Edits to a minibinder for a Sulfuracidifex ring nuclease-like protein

The target is the CRISPR system ring nuclease SSO2081-like domain-containing protein from Sulfuracidifex.

Target sequence: MKLVASLGTSPGGILETFEYLRGRGIEVNDIVIVKTKDSAVSKAYDYLLSMFSCCVKLRYNDVMMGAIDLPFSDITTSDDLNELMKIVSPAINQGDYVDITGGRKAISMVMGLIAMKRKAHVVTTIVSQSKYNEVQEKLRKGHQPVTQNCSPSDKEFFCSLLSSDAVTIEINL

Starting binder, the initial reference: MTVDVLYGDELVRFDIDPDPDDDDDGPVAVVEIPPTMSADDLIRALRPFFSPELVEEHAEVVTGADGKRYVVIRRRSSV

All structures and binding outcomes described here are computed predictions, not measurements.

Design 1. The edit p.Phe49His replaces a ring on the binder's first helix that rests against target Val32, Gly66, Ala67 and Ile68. Predicted engagement of the target wanes sharply, and no reliable bound arrangement emerges. Histidine is probably too small and polar for this largely nonpolar patch.

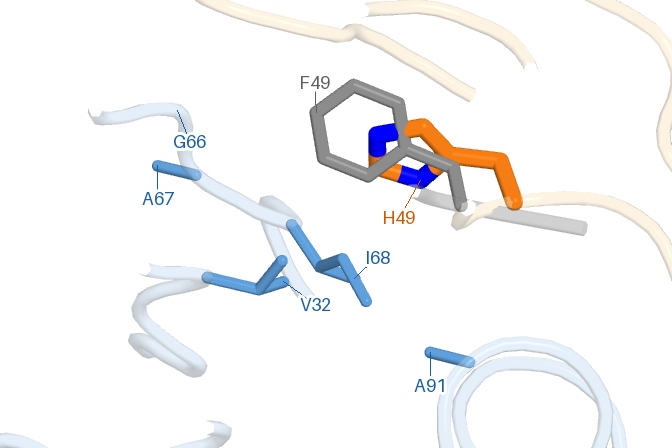
Binder edit p.Phe49His near target Val32, Gly66, Ala67 and Ile68, with the old side chain gray, the new one orange and target residues blue. Only one of the repeated predictions is pictured each time, with dashes for its possible hydrogen bonds; only those that persist from model to model count as bonds in the text.

Design 2. The edit p.Phe49Lys puts a flexible, charged side chain in place of the same ring. Versus the reference, it is predicted to bind far worse, and its placement is uncertain. Burying a charge beside target Val32 and Ile68 is likely costly.

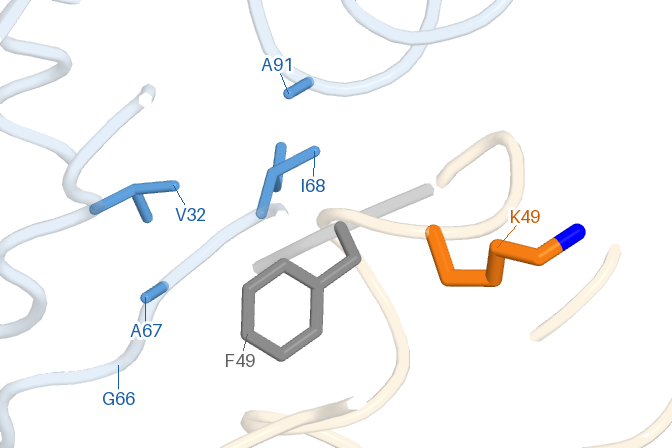
Binder edit p.Phe49Lys near target Val32, Gly66, Ala67 and Ile68.

Design 3. The edit p.Leu6Val shortens a residue on the binder's first strand that contacts target Leu49 and Phe52 and pairs through its backbone with target Met65. Benchmarked against the reference, the variant ranks far lower for predicted binding. No dependable complex is modelled, perhaps because valine fills the space less fully.

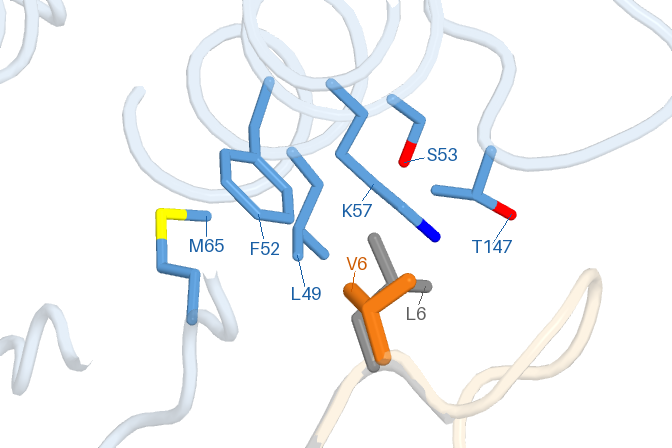
Binder edit p.Leu6Val near target Leu49, Phe52 and Met65.

Design 4. With p.Leu6Ser, a small polar residue replaces the leucine lying against target Leu49 and Phe52. Predicted engagement falls steeply, leaving the binder without a well-defined position. Serine presumably offers these hydrophobic neighbors too little surface.

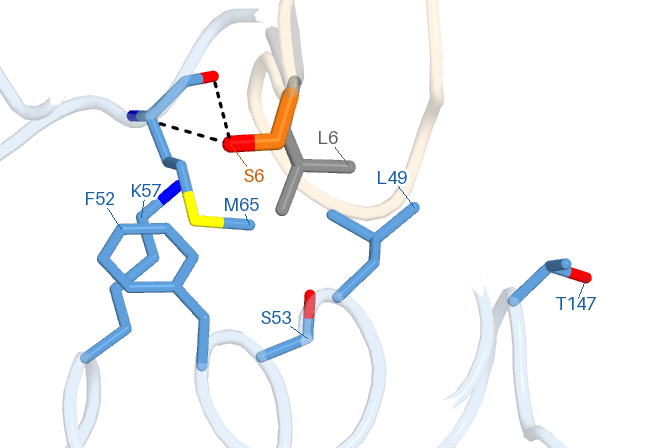
Binder edit p.Leu6Ser near target Leu49, Phe52 and Met65.

Design 5. The edit p.Asp9Leu alters a binder loop residue that touches target Gln148 and hydrogen-bonds to it through the backbone. The variant is predicted to bind worse than the reference. Leu9 contacts target Gln148 and Asn149 without that bond. Binder Ser51 and Glu53 gain polar links to target Arg118, but binder Asp4 loses target Tyr45, and these losses may outweigh the gains.

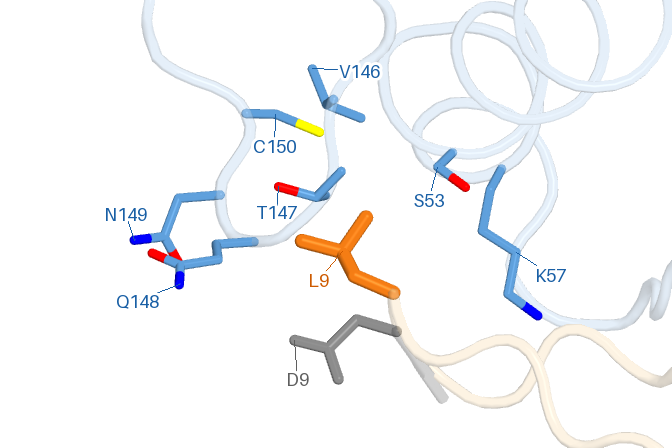
Binder edit p.Asp9Leu near target Thr147, Gln148 and Asn149.

Design 6. The edit p.Leu6Phe enlarges the side chain facing target Leu49 and Phe52. It ranks far below the reference for predicted binding and yields no trustworthy pose. Hydrophobicity alone seems insufficient, and the rigid ring may not fit.

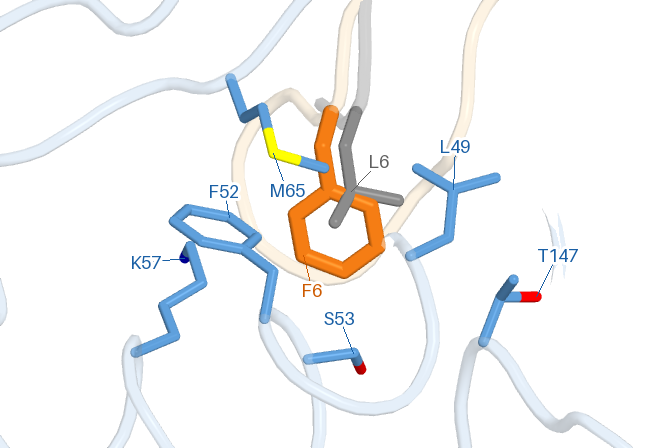
Binder edit p.Leu6Phe near target Leu49, Phe52 and Met65.

Design 7. The edit p.Leu6Ala trims the same leucine, beside target Leu49 and Phe52, to a methyl group. Predicted engagement weakens greatly, again without a reliable complex. Since smaller, larger and polar replacements all fare badly, the site appears to select leucine's particular shape.

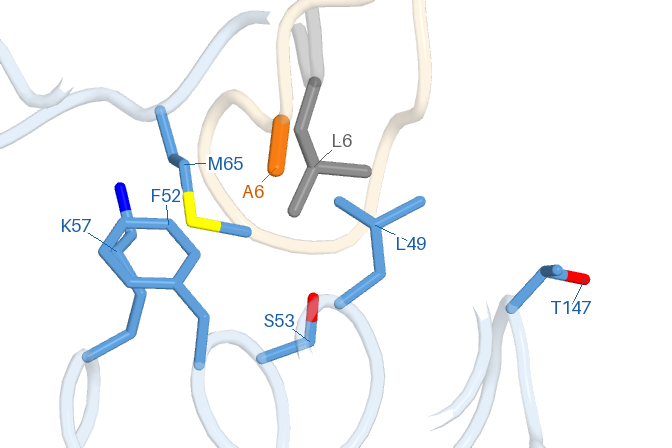
Binder edit p.Leu6Ala near target Leu49, Phe52 and Met65.

Design 8. The edit p.Thr2Ile changes a first-strand binder residue whose backbone pairs with target Asp69. Versus the reference, it is predicted to bind better, and it becomes the new reference. Ile2 keeps the pairing and adds side-chain contact with Asp69, while binder Met1 reaches target Ile68 and binder Ser51 meets target Pro90 and Arg118. Binder Phe49 loses contact with target Gly66. Isoleucine plausibly retains threonine's strand-favoring branching while covering more surface.

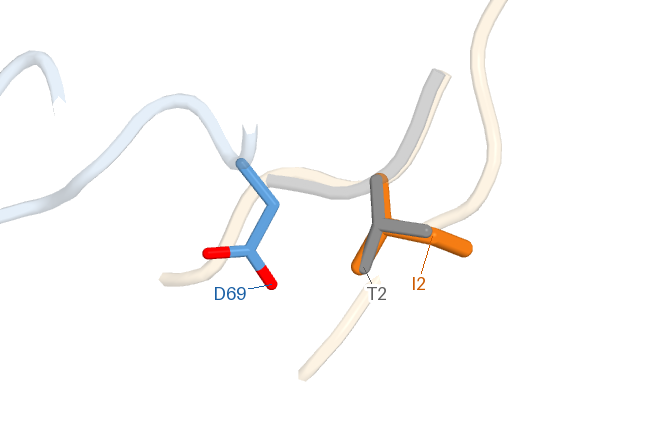
Binder edit p.Thr2Ile near target Asp69.

Design 9. The edit p.Phe49Tyr adds a hydroxyl to the binder ring that now contacts target Val32 and Ile68. Benchmarked against the reference, it ranks lower for predicted binding. Tyr49 keeps both contacts, but binder Val3 leaves target Ile68, and backbone hydrogen bonds to target Thr147 and Pro90 disappear. Accommodating the hydroxyl may shift the binder.

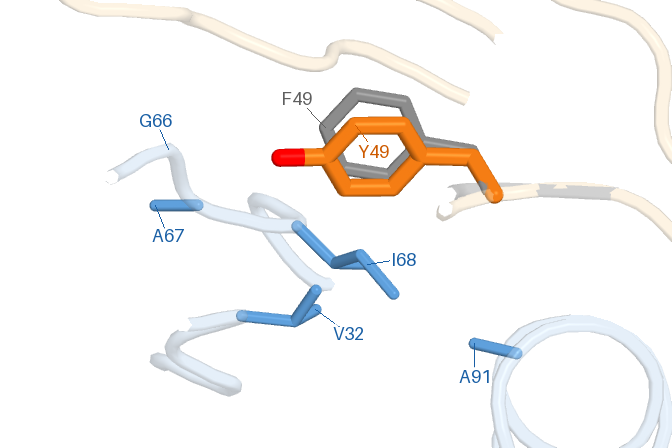
Binder edit p.Phe49Tyr near target Val32, Gly66 and Ile68.

Design 10. The edits p.Tyr7Val+p.Phe49Tyr change a first-strand residue with no persistent target contact and the ring against target Val32 and Ile68. Predicted engagement wanes. Val7 touches target Met64, and Tyr49 hydrogen-bonds to the backbone of target Gly66, but binder Val3 and Asp4 lose target Ile68 and Tyr45, respectively. Tyrosine alone already lowers the prediction, so it is the likelier cause, although valine's effect is unresolved.

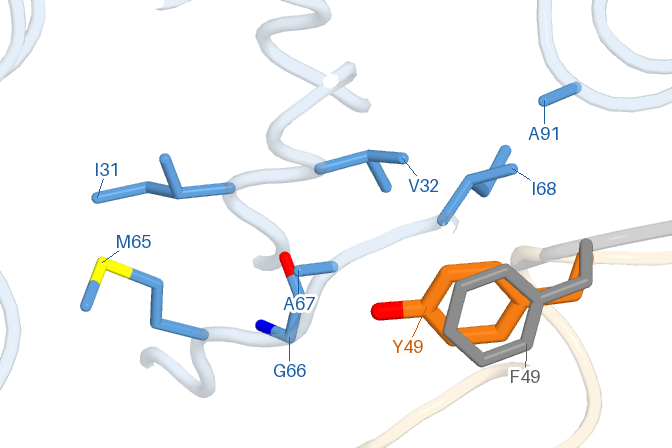
Binder edit p.Phe49Tyr near target Val32, Gly66 and Ile68.

Design 11. The edit p.Ser51Met replaces a binder loop residue that touches target Pro90, bonds to it backbone to backbone, and hydrogen-bonds to target Arg118. The variant is predicted to bind worse than the reference. Met51 retains the Pro90 interactions but merely rests against Arg118, suggesting that added nonpolar bulk does not repay the lost hydrogen bond.

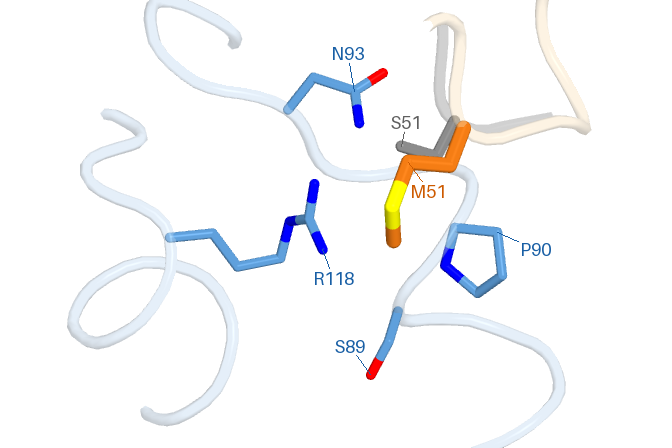
Binder edit p.Ser51Met near target Pro90 and Arg118.

Design 12. The edit p.Asp4Thr concerns a first-strand binder residue that touches and hydrogen-bonds to target Tyr45, bonds to the backbone of target Ala67, and lies near the like-charged target Asp69. It ranks below the reference for predicted binding. Thr4 keeps only the backbone pairing with Ala67. Aspartate's side-chain hydrogen bonds appear to be worth more than relief from charge repulsion.

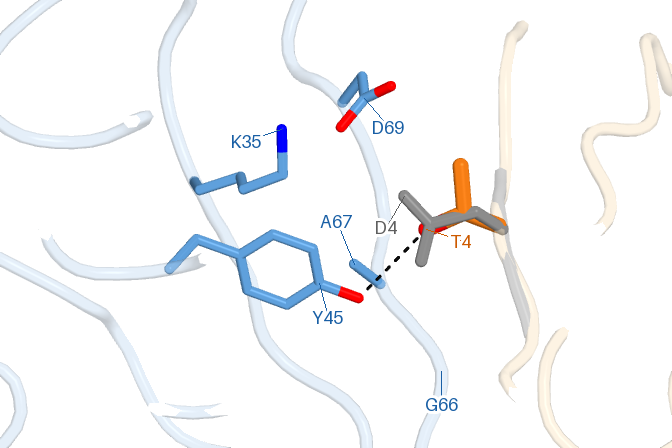
Binder edit p.Asp4Thr near target Tyr45, Ala67 and Asp69.

Design 13. In p.Asp9Thr+p.Pro52Gln, the aspartate being replaced contacts target Gln148 and bonds through its backbone to target Thr147, while the proline, in the binder's second helix, touches target Asn93. Predicted engagement drops steeply, and no credible bound arrangement remains. An altered loop or the loss of proline's rigidity could be responsible, but the edits cannot be separated.

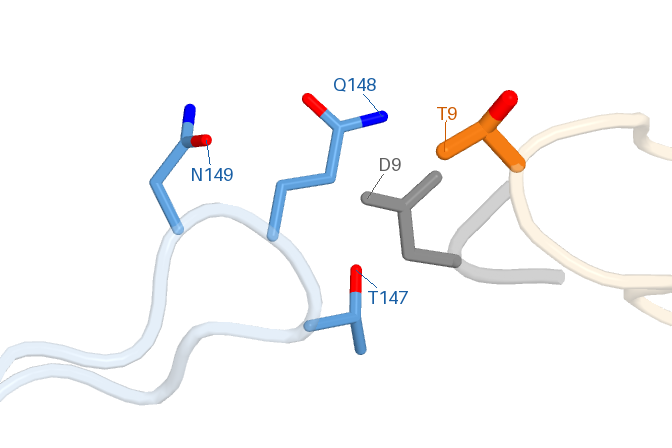
Binder edit p.Asp9Thr, laid onto the earlier design's pose, near target Thr147, Gln148 and Asn149.

Design 14. The edits p.Val3Leu+p.Leu6Ile both lie on the binder's first strand, where Val3 touches target Ile68 and Leu6 touches target Leu49, Phe52 and Thr147. Versus the reference, the pair is predicted to bind far worse, with its placement unresolved. Isoleucine branches nearer the backbone than leucine, so the result fits a strict shape requirement at position 6, though Leu3 may also contribute.

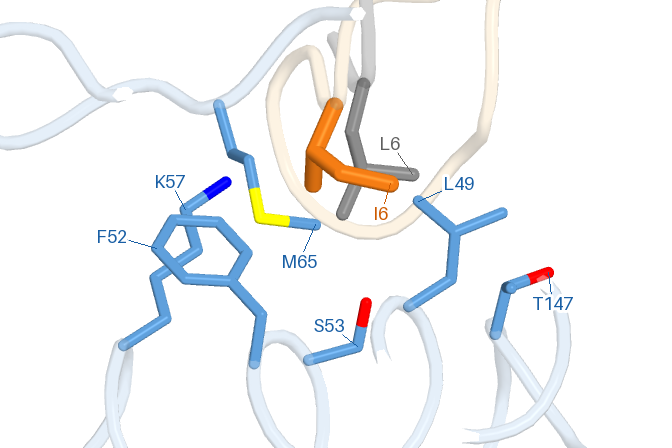
Binder edit p.Leu6Ile near target Leu49, Phe52, Met65 and Thr147.

Design 15. The edits p.Pro18Leu+p.Ser51Asp replace a second-strand proline that makes no lasting target contact and the loop serine that meets target Pro90 and Arg118. The variant ranks higher for predicted binding and becomes the reference. Leu18 lies against target Lys86 and Ile87, and Asp51 shifts to target Asn93, forming a backbone hydrogen bond. Binder Arg47 gains a salt bridge to target Asp30, although binder Leu6 loses target Leu49 and binder Asp9 loses its bond to target Thr147. New hydrophobic and polar contacts may both help, but neither edit is tested alone.

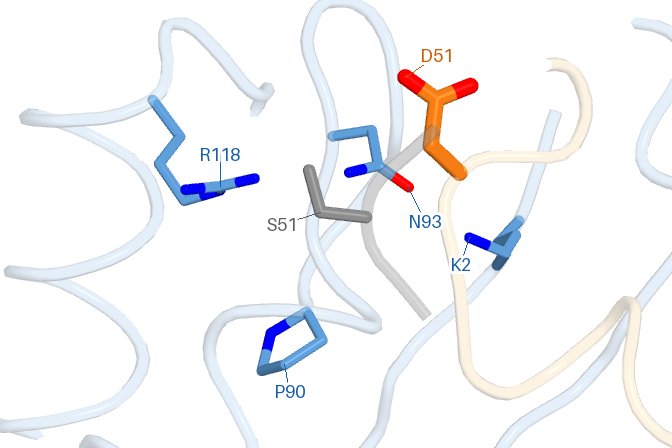
Binder edit p.Ser51Asp near target Pro90, Asn93 and Arg118.

Design 16. The edits p.Leu6Val+p.Phe50Thr shrink the binder leucine against target Phe52 and a loop phenylalanine that covers target Pro90 and bonds through its backbone to target Lys2. Predicted engagement declines sharply. Val6 still meets target Phe52 and Met65, but Thr50 only grazes Pro90 and Asn93, and binder Asp4 loses target Tyr45. New salt bridges to target Asp30 and Arg118 apparently cannot compensate. Valine alone was very unfavorable in design 3, so the cost of Thr50 is uncertain.

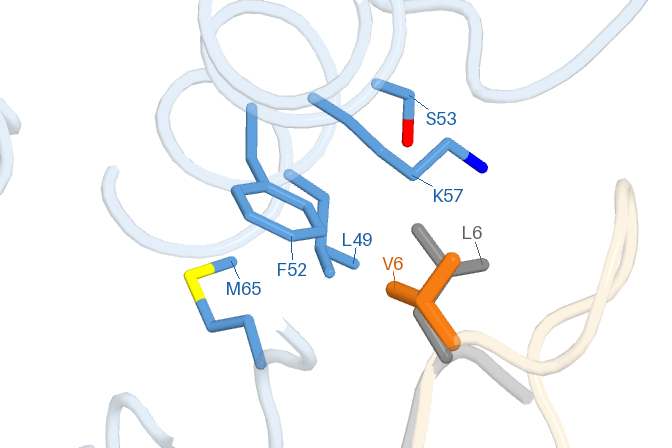
Binder edit p.Leu6Val near target Leu49, Phe52 and Met65.

Design 17. The edits p.Met1Phe+p.Glu10Asn change the binder's first residue, which contacts target Ile87, and a second-strand glutamate that just brushes target Gln148. The pair is predicted to bind far worse than the reference. Phe1 reaches target Ile68 as well as Ile87, Asn10 has no consistent partner, and binder Ile2 loses its side-chain contact with target Asp69. These modest changes do not explain so large a decline.

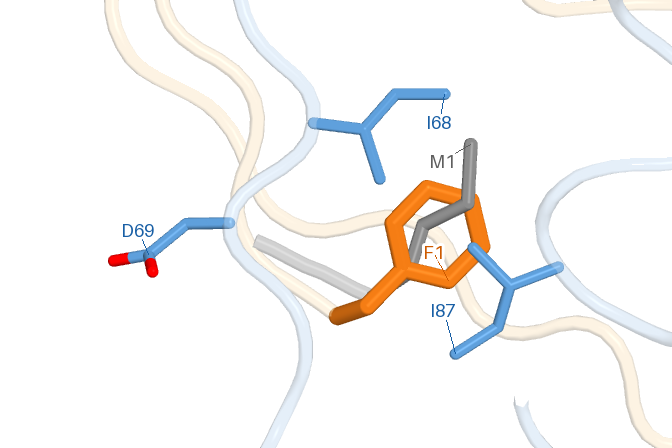
Binder edit p.Met1Phe near target Ile68, Asp69 and Ile87.

Design 18. In p.Met1Val+p.Phe49Tyr, the methionine being replaced touches target Ile87, and the phenylalanine contacts target Val32, Gly66 and Ile68 and shares a backbone bond with target Ala91. Benchmarked against the reference, the variant ranks lower for predicted binding. Val1 keeps Ile87, but Tyr49 loses Gly66 and Ala91. Binder Val3 leaves target Ile68, as in every Tyr49 design, which points toward the hydroxyl without excluding a cost from Val1.

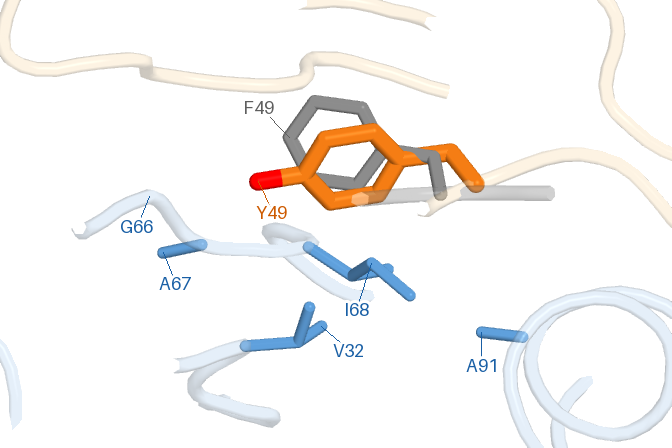
Binder edit p.Phe49Tyr near target Val32, Gly66, Ile68 and Ala91.

The best overall is design 15, carrying p.Thr2Ile+p.Pro18Leu+p.Ser51Asp. It is predicted to bind far better than the starting binder, with a confidently modelled interface.

Final sequence: MIVDVLYGDELVRFDIDLDPDDDDDGPVAVVEIPPTMSADDLIRALRPFFDPELVEEHAEVVTGADGKRYVVIRRRSSV

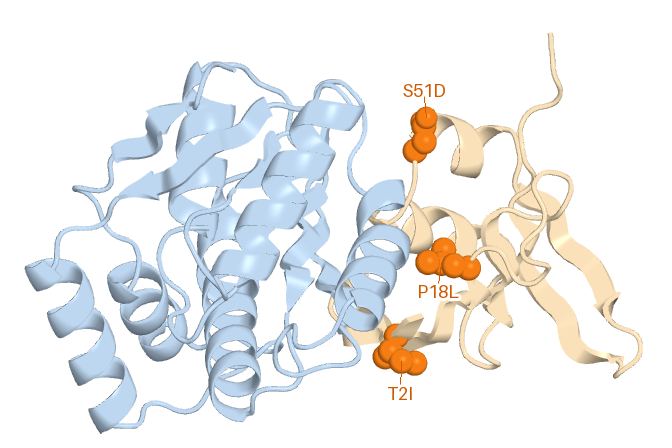
The whole final complex, with the target pale blue, the binder pale orange and side chains that differ from the start as orange spheres.

For this target, the predictions favor a binder strand whose backbone pairs with target Met65, Ala67 and Asp69. Along it, they prefer isoleucine over threonine at binder position 2, aspartate at 4 to hydrogen-bond with target Tyr45, and leucine at 6 against target Phe52. On the binder's first helix, they favor phenylalanine at 49, over target Val32 and Ile68.

At the margins, the favored design places binder Leu18 against target Lys86 and Ile87, Phe50 over target Pro90, Asp51 beside target Asn93, and Arg47 in a salt bridge with target Asp30, though their separate contributions are unknown.

The predictions argue against reshaping binder Leu6, adding polarity or charge at 49, and giving up the hydrogen bonds of Asp4. They also disfavor leucine at 9 and methionine at 51, where nonpolar contact comes at the expense of a hydrogen bond.